# Designing a minibinder against a putative acetyltransferase from Hyphomonas

The starting design was a helical minibinder of 66 residues, and it could not be placed with confidence on its target, a putative acetyltransferase from Hyphomonas.

Target sequence (possibly one domain of the protein): MIPPTLTTDRLILRPFEEADYPHAVAMWGDADVVRYIGGVTRSPQDVWFASVRGRGMWDVKGFGYWTVIDRETGTWLGEAGFSDFKRGMTPDLSEWPEAGWAFGRASWGRGIGSEVVKRMHAWLDETHPGKSVCIIDEANTASRRVAEKAGYMLWTMSALRDHPVTVYHRLP

Starting binder sequence: DEERERELLRSLRRFLRAYRRWLERKGKSPEEIRAALRERAREYAAKNDLPYSDDDEDDVIAEVMR

Structure prediction before any mutation:
């Protein structure tokens, strides 16, 4: 499937492009950014393969990840979307689109996360009606708030390796 | 219903074991850990309408703290 481009009043959500790669490397290599999303920076190689998988998800599942761009300035702000990560955790999340997002420092304190997550779910409701899920690290209060504003509710709790995670679902 | 409640309790225990270990890595005392586990478990039970008596709580916390 050709990945769609979405817009809001101040944002463009478009597919990953190779020119985005240095920005994604900078974000995922920033210890302050990853502090509340796993706590481990990513190597440039891991970022590359994750970006390519995010593009490939569109072809395999009909959903995937967007790059988030400031519409006025062209500034790269982060990434967000849906995936099937085949996590191998309990519960098994593979039946449903799994929402995820990560934003760099340029986006913080501006309501960007909520704006993006609401917009991508408007698209999901139109194209893939049904349940979606997300997992949120217990320490990540900001992401919990973003998910709740988009209609996610606590479903269950689990662990992903050494990290307590809360599993949320969003029902149609 | 009983199967759903058992699944919720299994998921709660899984989470609490990870949460305990995470709090230990942060240097929390056993007393602080028990308090954090109780608070989060009560929130989870309430949000899921899970029957969760004081005796259930004592059993779950004791098991997780072992």
């Amino acid at each position: 499937m050709i990945p769609p481009t979405l817009t809001t009043d101040r944002l463009i959500l478009r597919p990953f492009e190779e020119a985005d790669y240095p920005h994604a490397v900078a974000m995922w290599g920033d210890a302050d950014v990853v502090r509340y999303i796993g706590g481990v920076t990513r190597s440039p190689q891991d970022v590359w393969f994750a970006s390519v998988r995010g593009r490939g998800m569109w072809d395999v599942k009909g959903f995937g990840y967007w790059t988030v761009i400031d519409r006025e300035t062209g500034t790269w702000l982060g990434e967000a979307g849906f995936s099937d990560f085949k996590r191998g955790m309990t519960p098994d999340l593979s039946e449903w689109p799994e929402a995820g997002w990560a934003f760099g420092r340029a986006s913080w304190g501006r309501g960007i996360g909520s704006e993006v997550v609401k917009r991508m779910h408007a698209w999901l409701d139109e194209t893939h009606p049904g349940k979606s899920v997300c997992i949120i690290d217990e320490a990540n209060t900001a992401s919990r708030r973003v998910a709740e504003k988009a209609g996610y509710m606590l479903w269950t709790m689990s662990a992903l390796r050494d990290h307590p995670v809360t599993v949320y679902h969003r029902l149609p | 219903d009983e199967e759903r409640e058992r699944e919720l309790l299994r998921s709660l225990r899984r989470f609490l074991r990870a949460y305990r270990r995470w709090l230990e890595r942060k240097g929390k005392s056993p007393e602080e850990i028990r308090a954090a586990l109780r608070e989060r478990a009560r929130e989870y039970a309430a949000k899921n309408d899970l029957p969760y008596s004081d005796d259930d709580e004592d059993d779950v916390i004791a098991e997780v703290m072992r």

All structures and outcomes here were computed, with predictions standing in for assays. Each candidate was made from the best design so far, called the baseline, and compared with it. Mutations always refer to the binder.

## 1. Candidate F15H, R40T

The first candidate replaced Phe15 in helix 1 with the more polar histidine, and Arg40 in helix 2 with a short, uncharged threonine. Neither original residue had reliable contacts. The pair was expected to hurt binding and was dropped. The binder's placement remained uncertain, so no contact could explain the decline.

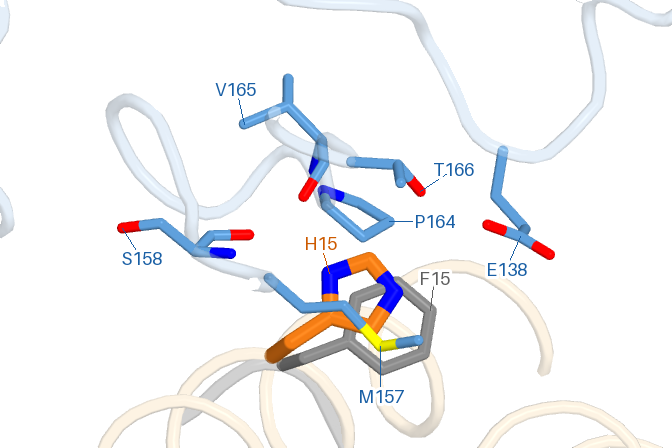
F15H near target Glu138, Met157, Ser158 and Pro164, with the old side chain gray, the new one orange and target residues blue. The close-ups each come from a single predicted structure, whose polar contacts are dashed; the text follows the consensus of the predictions, so the two can differ.

## 2. Candidate Y19M, R25K

In helix 1, Tyr19 became a flexible methionine and Arg25 became lysine, which kept the positive charge. Neither had an identifiable partner on the target. Predicted binding was about the same, and the baseline stayed. This candidate also lacked a dependable pose, so it revealed little about either position.

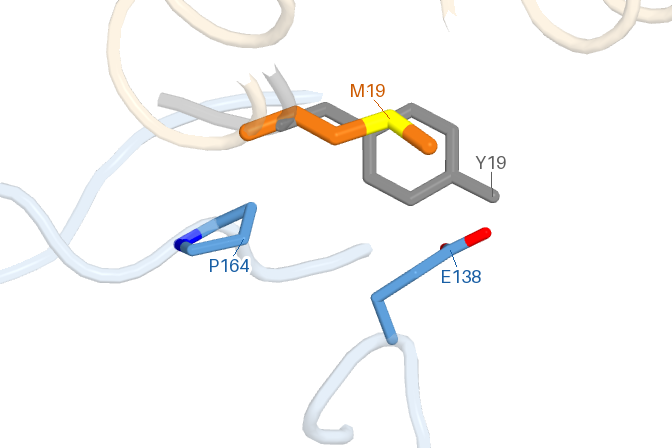
Y19M with target Glu138 and Pro164.

## 3. Candidate R14S, F15Y

Two helix 1 neighbors, still without known contacts, changed together: Arg14 shrank to serine and Phe15 gained a hydroxyl as tyrosine. The combination was expected to hurt and was discarded. With no trustworthy complex to inspect, the loss could not be traced to either mutation.

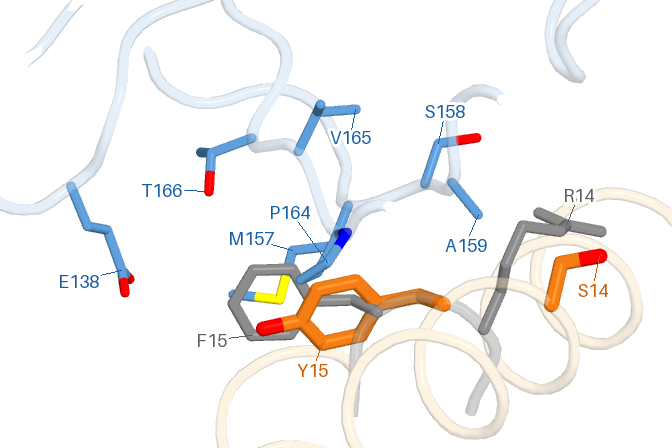
R14S and F15Y with target Glu138, Met157 to Ala159 and Pro164 to Thr166.

## 4. Candidate L12Q

Leu12, a hydrophobic helix 1 residue with no established target contact, became a polar glutamine. This was expected to make little difference. The pose was still unresolved, and the starting design remained the baseline.

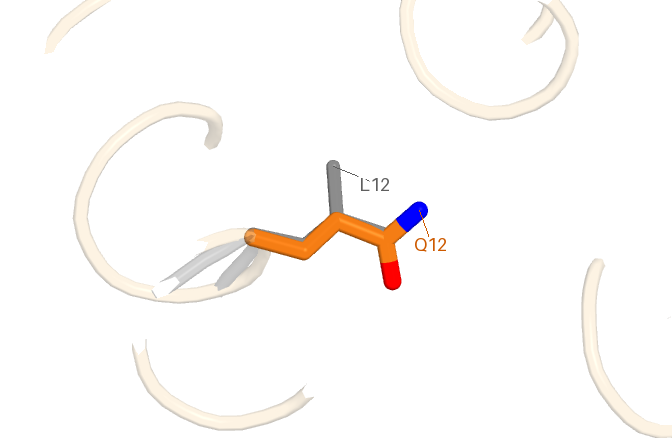
L12Q, with the old binder laid onto the new pose and no target residue near enough to draw.

## 5. Candidate W22R

Trp22 in helix 1 had no defined partner either. Its bulky aromatic ring was exchanged for the long, positively charged side chain of arginine. The mutation was expected to help, and it became part of the baseline.

For the first time, the binder took a confident position. Arg22 formed salt bridges with target Asp137 and Glu138 and lay against target Pro164. Arginine's guanidinium group can pair with neighboring carboxylates, whereas tryptophan has no charge to offer them. This pairing probably anchored the helix.

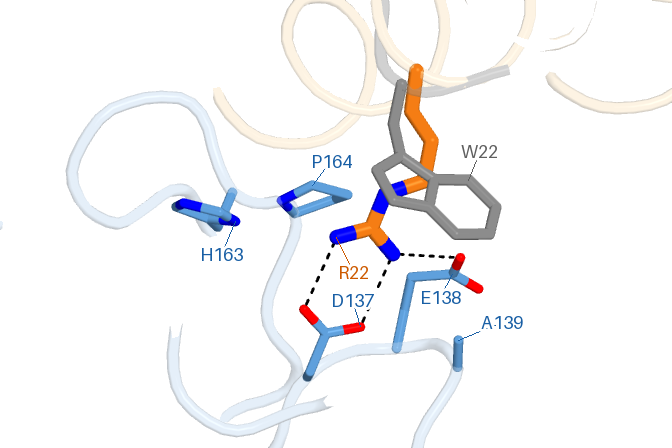
W22R with target Asp137, Glu138, Ala139, His163 and Pro164.

## 6. Candidate L12K, Y44F

Leu12, which only grazed target Met157, became lysine. Tyr44 in helix 2, which rested on target Thr156 and Met157 and hydrogen-bonded to Thr156, became phenylalanine. Together they were expected to help, and both were kept.

Lys12 remained marginal to the interface, while Phe44 kept the packing without the hydrogen bond. Binder Ser11 now bonded to target Thr156 and touched Thr90, and binder Glu7 reached target Pro91. Removing the tyrosine hydroxyl may have freed Thr156 for the serine, although neither mutation was tested alone.

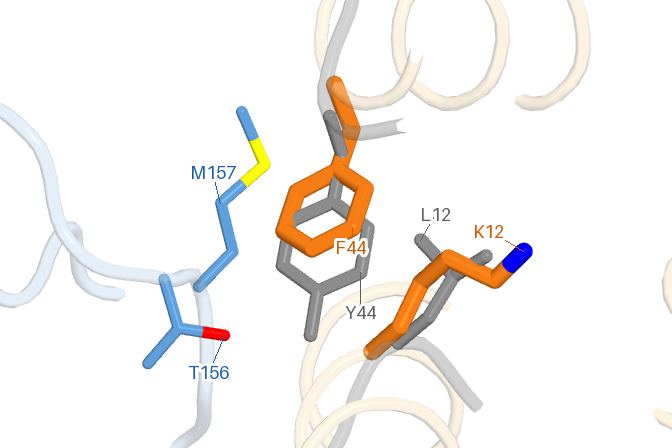
L12K and Y44F with target Thr156 and Met157.

## 7. Candidate R22W, K47Y

Arg22, which paired with target Asp137 and Glu138 and touched Pro164, reverted to tryptophan. Lys47 in helix 2, lying against target Leu154, became tyrosine. This candidate was expected to hurt binding severely and was set aside. It could no longer be placed reliably. Losing the salt bridges was the likely cause, given candidate 5, but the tyrosine may have contributed.

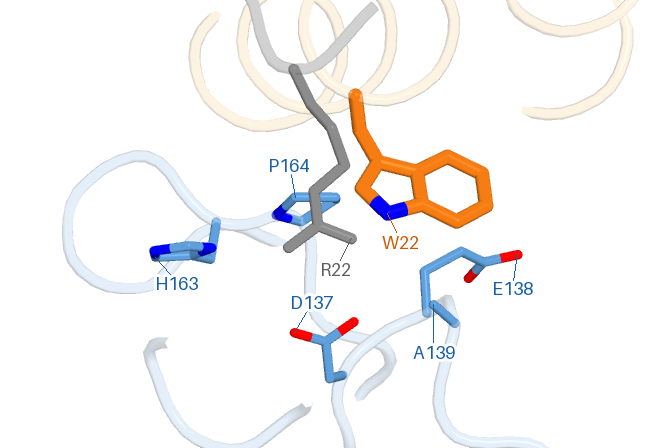
R22W with target Asp137, Glu138, Ala139, His163 and Pro164.

## 8. Candidate S11M

Ser11 in helix 1 touched target Thr90 and Ser158, and hydrogen-bonded to Thr156 and the backbone of Met157. It was replaced by the longer, nonpolar methionine. The prediction was that this would hurt greatly, so serine stayed.

Met11 contacted target Thr90, Pro91 and Thr156 but made neither hydrogen bond. Three other contacts vanished: binder Glu7 with target Pro91, Arg21 with target Asp162, and Phe44 with target Thr156. Such scattered losses suggested that the larger side chain had shifted the binder.

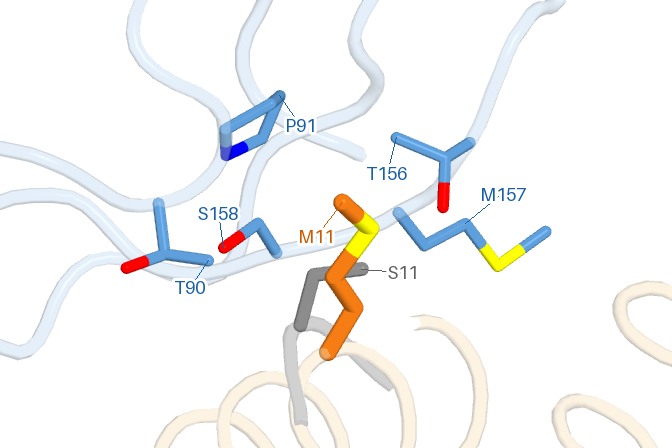
S11M with target Thr90, Pro91, Thr156, Met157 and Ser158.

## 9. Candidate E7D, K47A

Glu7 in helix 1, touching target Pro91, was shortened to aspartate, and Lys47, touching target Leu154, was trimmed to alanine. The two were expected to help and entered the baseline.

Asp7 contacted target Thr90 instead. Ala47 still met Leu154, as did binder Glu43, while binder Phe44 lost touch with target Thr156. A small nonpolar residue may have suited the leucine better than lysine did, but the contacts did not separate the two effects.

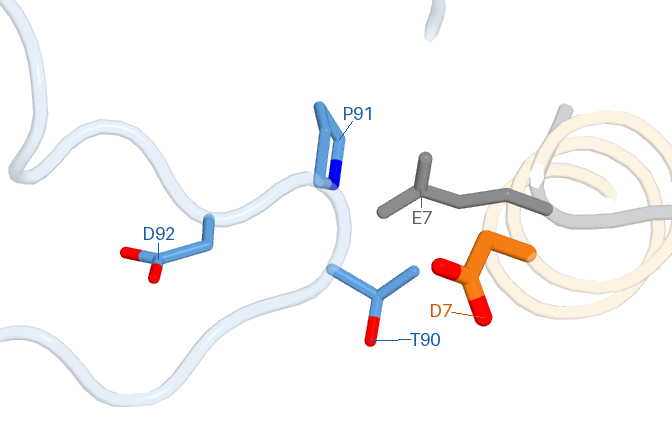
E7D with target Thr90, Pro91 and Asp92.

## 10. Candidate N48F

Asn48 in helix 2 made only glancing contact with target Trp155 and Thr156. Phenylalanine put an aromatic ring in place of its small amide. This was expected to help, and Phe48 was carried forward.

The ring lay along the target strand from Leu154 through Met157, probably burying nonpolar surface that asparagine had left uncovered. Binder Arg4 gained a hydrogen bond to the backbone of target Trp155, and binder Arg10 and Arg14 reached target Thr90. These gains apparently outweighed the lost contacts of binder Ser11, Phe15 and Glu43 with target Thr90, Val165 and Leu154, respectively.

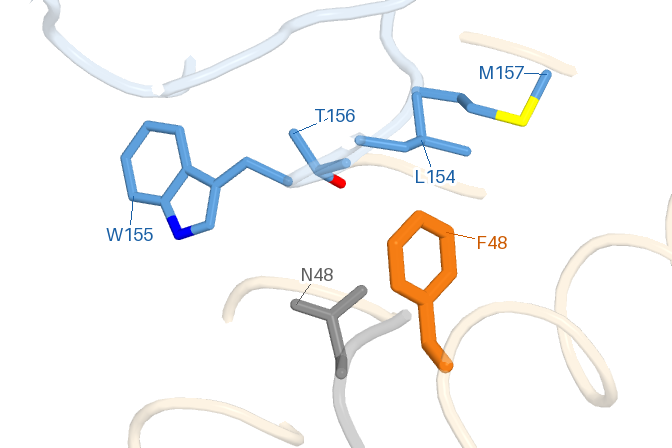
N48F with target Leu154, Trp155, Thr156 and Met157.

## 11. Candidate Y19L

Tyr19, by now resting against target Glu138 and Pro164, became leucine. The exchange was expected to hurt and was not kept.

Leu19 held on to Pro164 but no longer reached Glu138. Binder Arg10 also lost target Thr90, and binder Ala18 lost target His163. In this pose, the longer aromatic side chain seemed better able to span both partners.

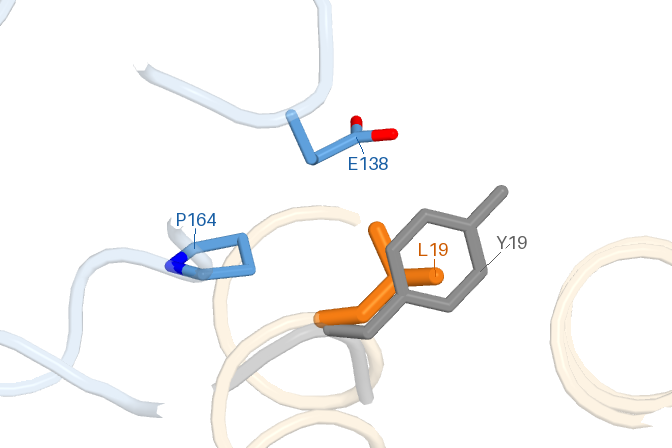
Y19L with target Glu138 and Pro164.

## 12. Candidate F15M, R22W

Phe15, which sat among target Glu138, Met157, Ser158 and Pro164, became methionine. Arg22, still bridging target Asp137 and Glu138, again became tryptophan. The pair was expected to hurt badly, and the baseline stood.

The predicted complex lost its definition, as in every design carrying Trp22. The missing charge was again the likely cause, which left the effect of Met15 unknown.

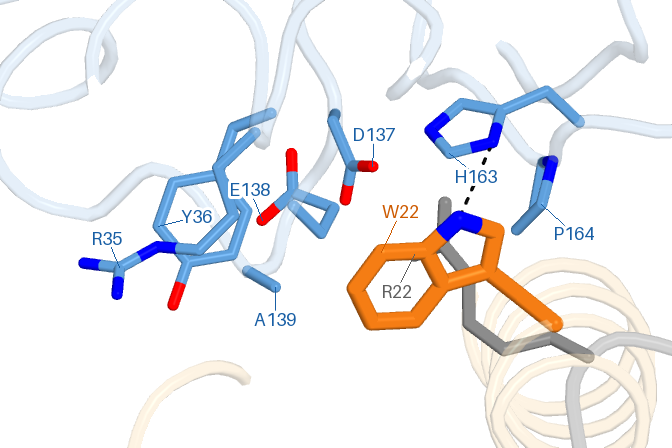
R22W with target Arg35, Tyr36, Asp137 to Ala139, His163 and Pro164.

## 13. Candidate S11N

In this baseline, Ser11 rested against target Ser158. Asparagine kept the position polar but added bulk. It was expected to hurt, and serine was retained.

Asn11 preserved that contact and added a hydrogen bond to target Thr156, while binder Phe15 regained target Val165. However, binder Arg4 lost its bond to the backbone of target Trp155, and binder Arg10 and Ala18 lost target Thr90 and His163, respectively. As with methionine, extra size seemed to unsettle the helix, and a new hydrogen bond did not compensate.

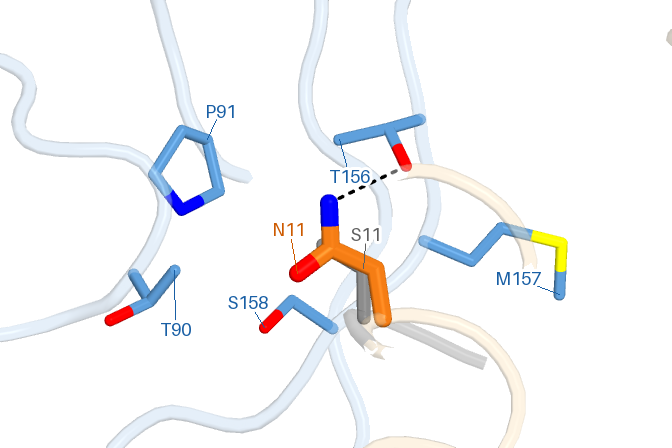
S11N with target Thr90, Pro91, Thr156, Met157 and Ser158.

## 14. Candidate S11T, F15I

Ser11, beside target Ser158, became threonine. Phe15, in contact with target Glu138, Met157, Ser158 and Pro164, became isoleucine. A large loss of binding was predicted, and both mutations were dropped.

No reliable pose remained. Both new residues branch at the beta carbon, which helices tend to disfavor. Crowding at position 11 or loss of the ring at position 15 could also have been responsible.

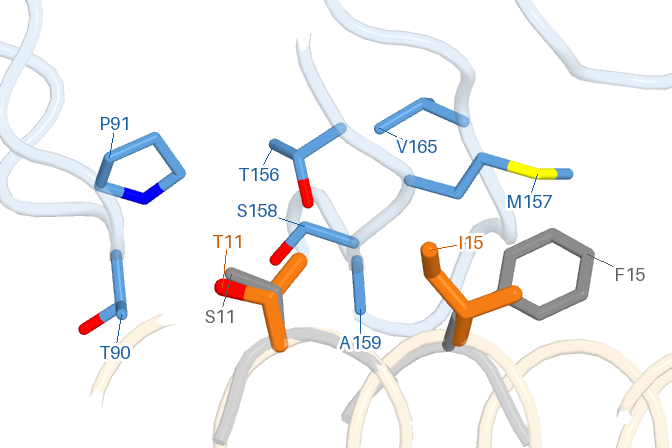
S11T and F15I, with the variant laid onto the earlier design's pose near target Thr90, Pro91, Thr156 to Ala159 and Val165.

## 15. Candidate F15Y, R40K

Phe15, with the same partners as before, became tyrosine, and Arg40, which formed a salt bridge with target Glu138, became lysine. These mutations were expected neither to help nor to hurt appreciably, so the baseline was unchanged.

Tyr15 kept the phenylalanine's contacts, Lys40 kept the salt bridge, and binder Ala18 additionally touched target Ala159. Preserving the ring and the charge appeared to be enough.

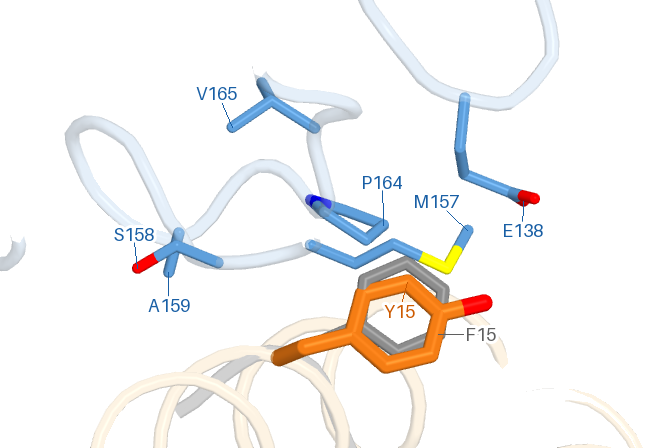
F15Y with target Glu138, Met157, Ser158, Ala159, Pro164 and Val165.

## 16. Candidate D7E

Asp7, which no longer had a consistent target contact, was returned to glutamate. Predicted binding hardly moved, and aspartate stayed.

Glu7 just brushed target Thr90. Binder Arg14 gained a hydrogen bond to target Ser158, while binder Arg10 and Ala18 lost target Thr90 and His163, respectively. The indifference hinted that K47A had mattered more in candidate 9, though the baseline had since changed.

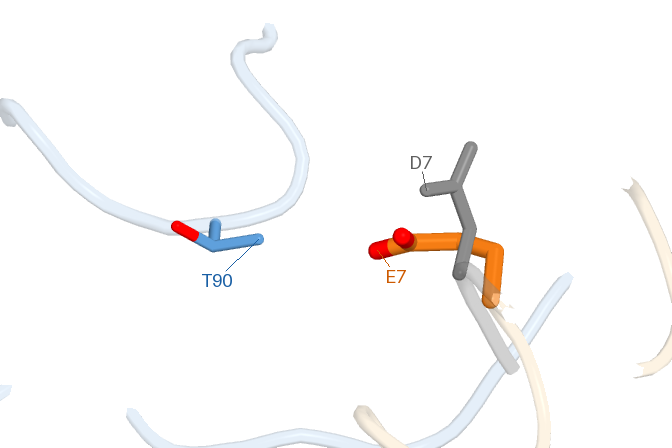
D7E with target Thr90.

## The final design

Candidate 10 was the best overall, carrying E7D, L12K, W22R, Y44F, K47A and N48F. It had a confidently modelled interface and was predicted to bind far better than the starting design.

Final binder sequence: DEERERDLLRSKRRFLRAYRRRLERKGKSPEEIRAALRERAREFAAAFDLPYSDDDEDDVIAEVMR

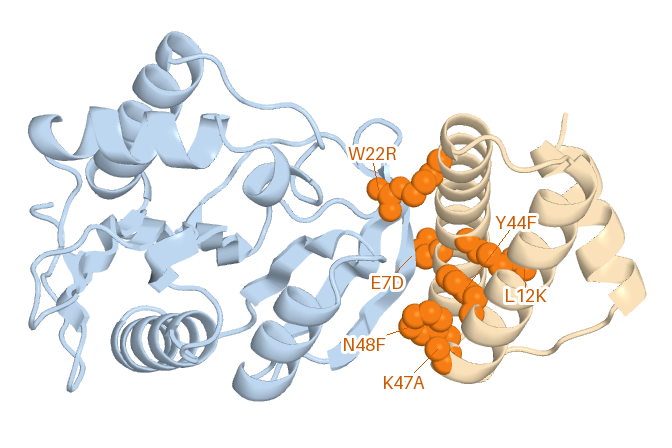
The final complex, with the target pale blue, the binder pale orange and side chains that differ from the start as orange spheres.

## What this target wants from a binder

The predictions favored positive charge at the target's acidic residues. The clearest case was binder Arg22, paired with target Asp137 and Glu138. Binder Arg21 met target Asp162, and either arginine or lysine at position 40 could pair with Glu138.

They also favored aromatic rings over the neighboring surface. Binder Phe48 covered the target strand from Leu154 to Met157, and Phe44 adjoined it on Met157. Phenylalanine or tyrosine at binder position 15 lay between target Met157 and Pro164, while Tyr19 spanned target Glu138 and Pro164. Binder position 11, close against target Ser158, did best as a small serine, and position 7 accepted either acidic residue.

The changes to avoid, according to the predictions, were tryptophan at binder position 22, leucine in place of the ring at 19, and added bulk at 11, even when it brought a hydrogen bond.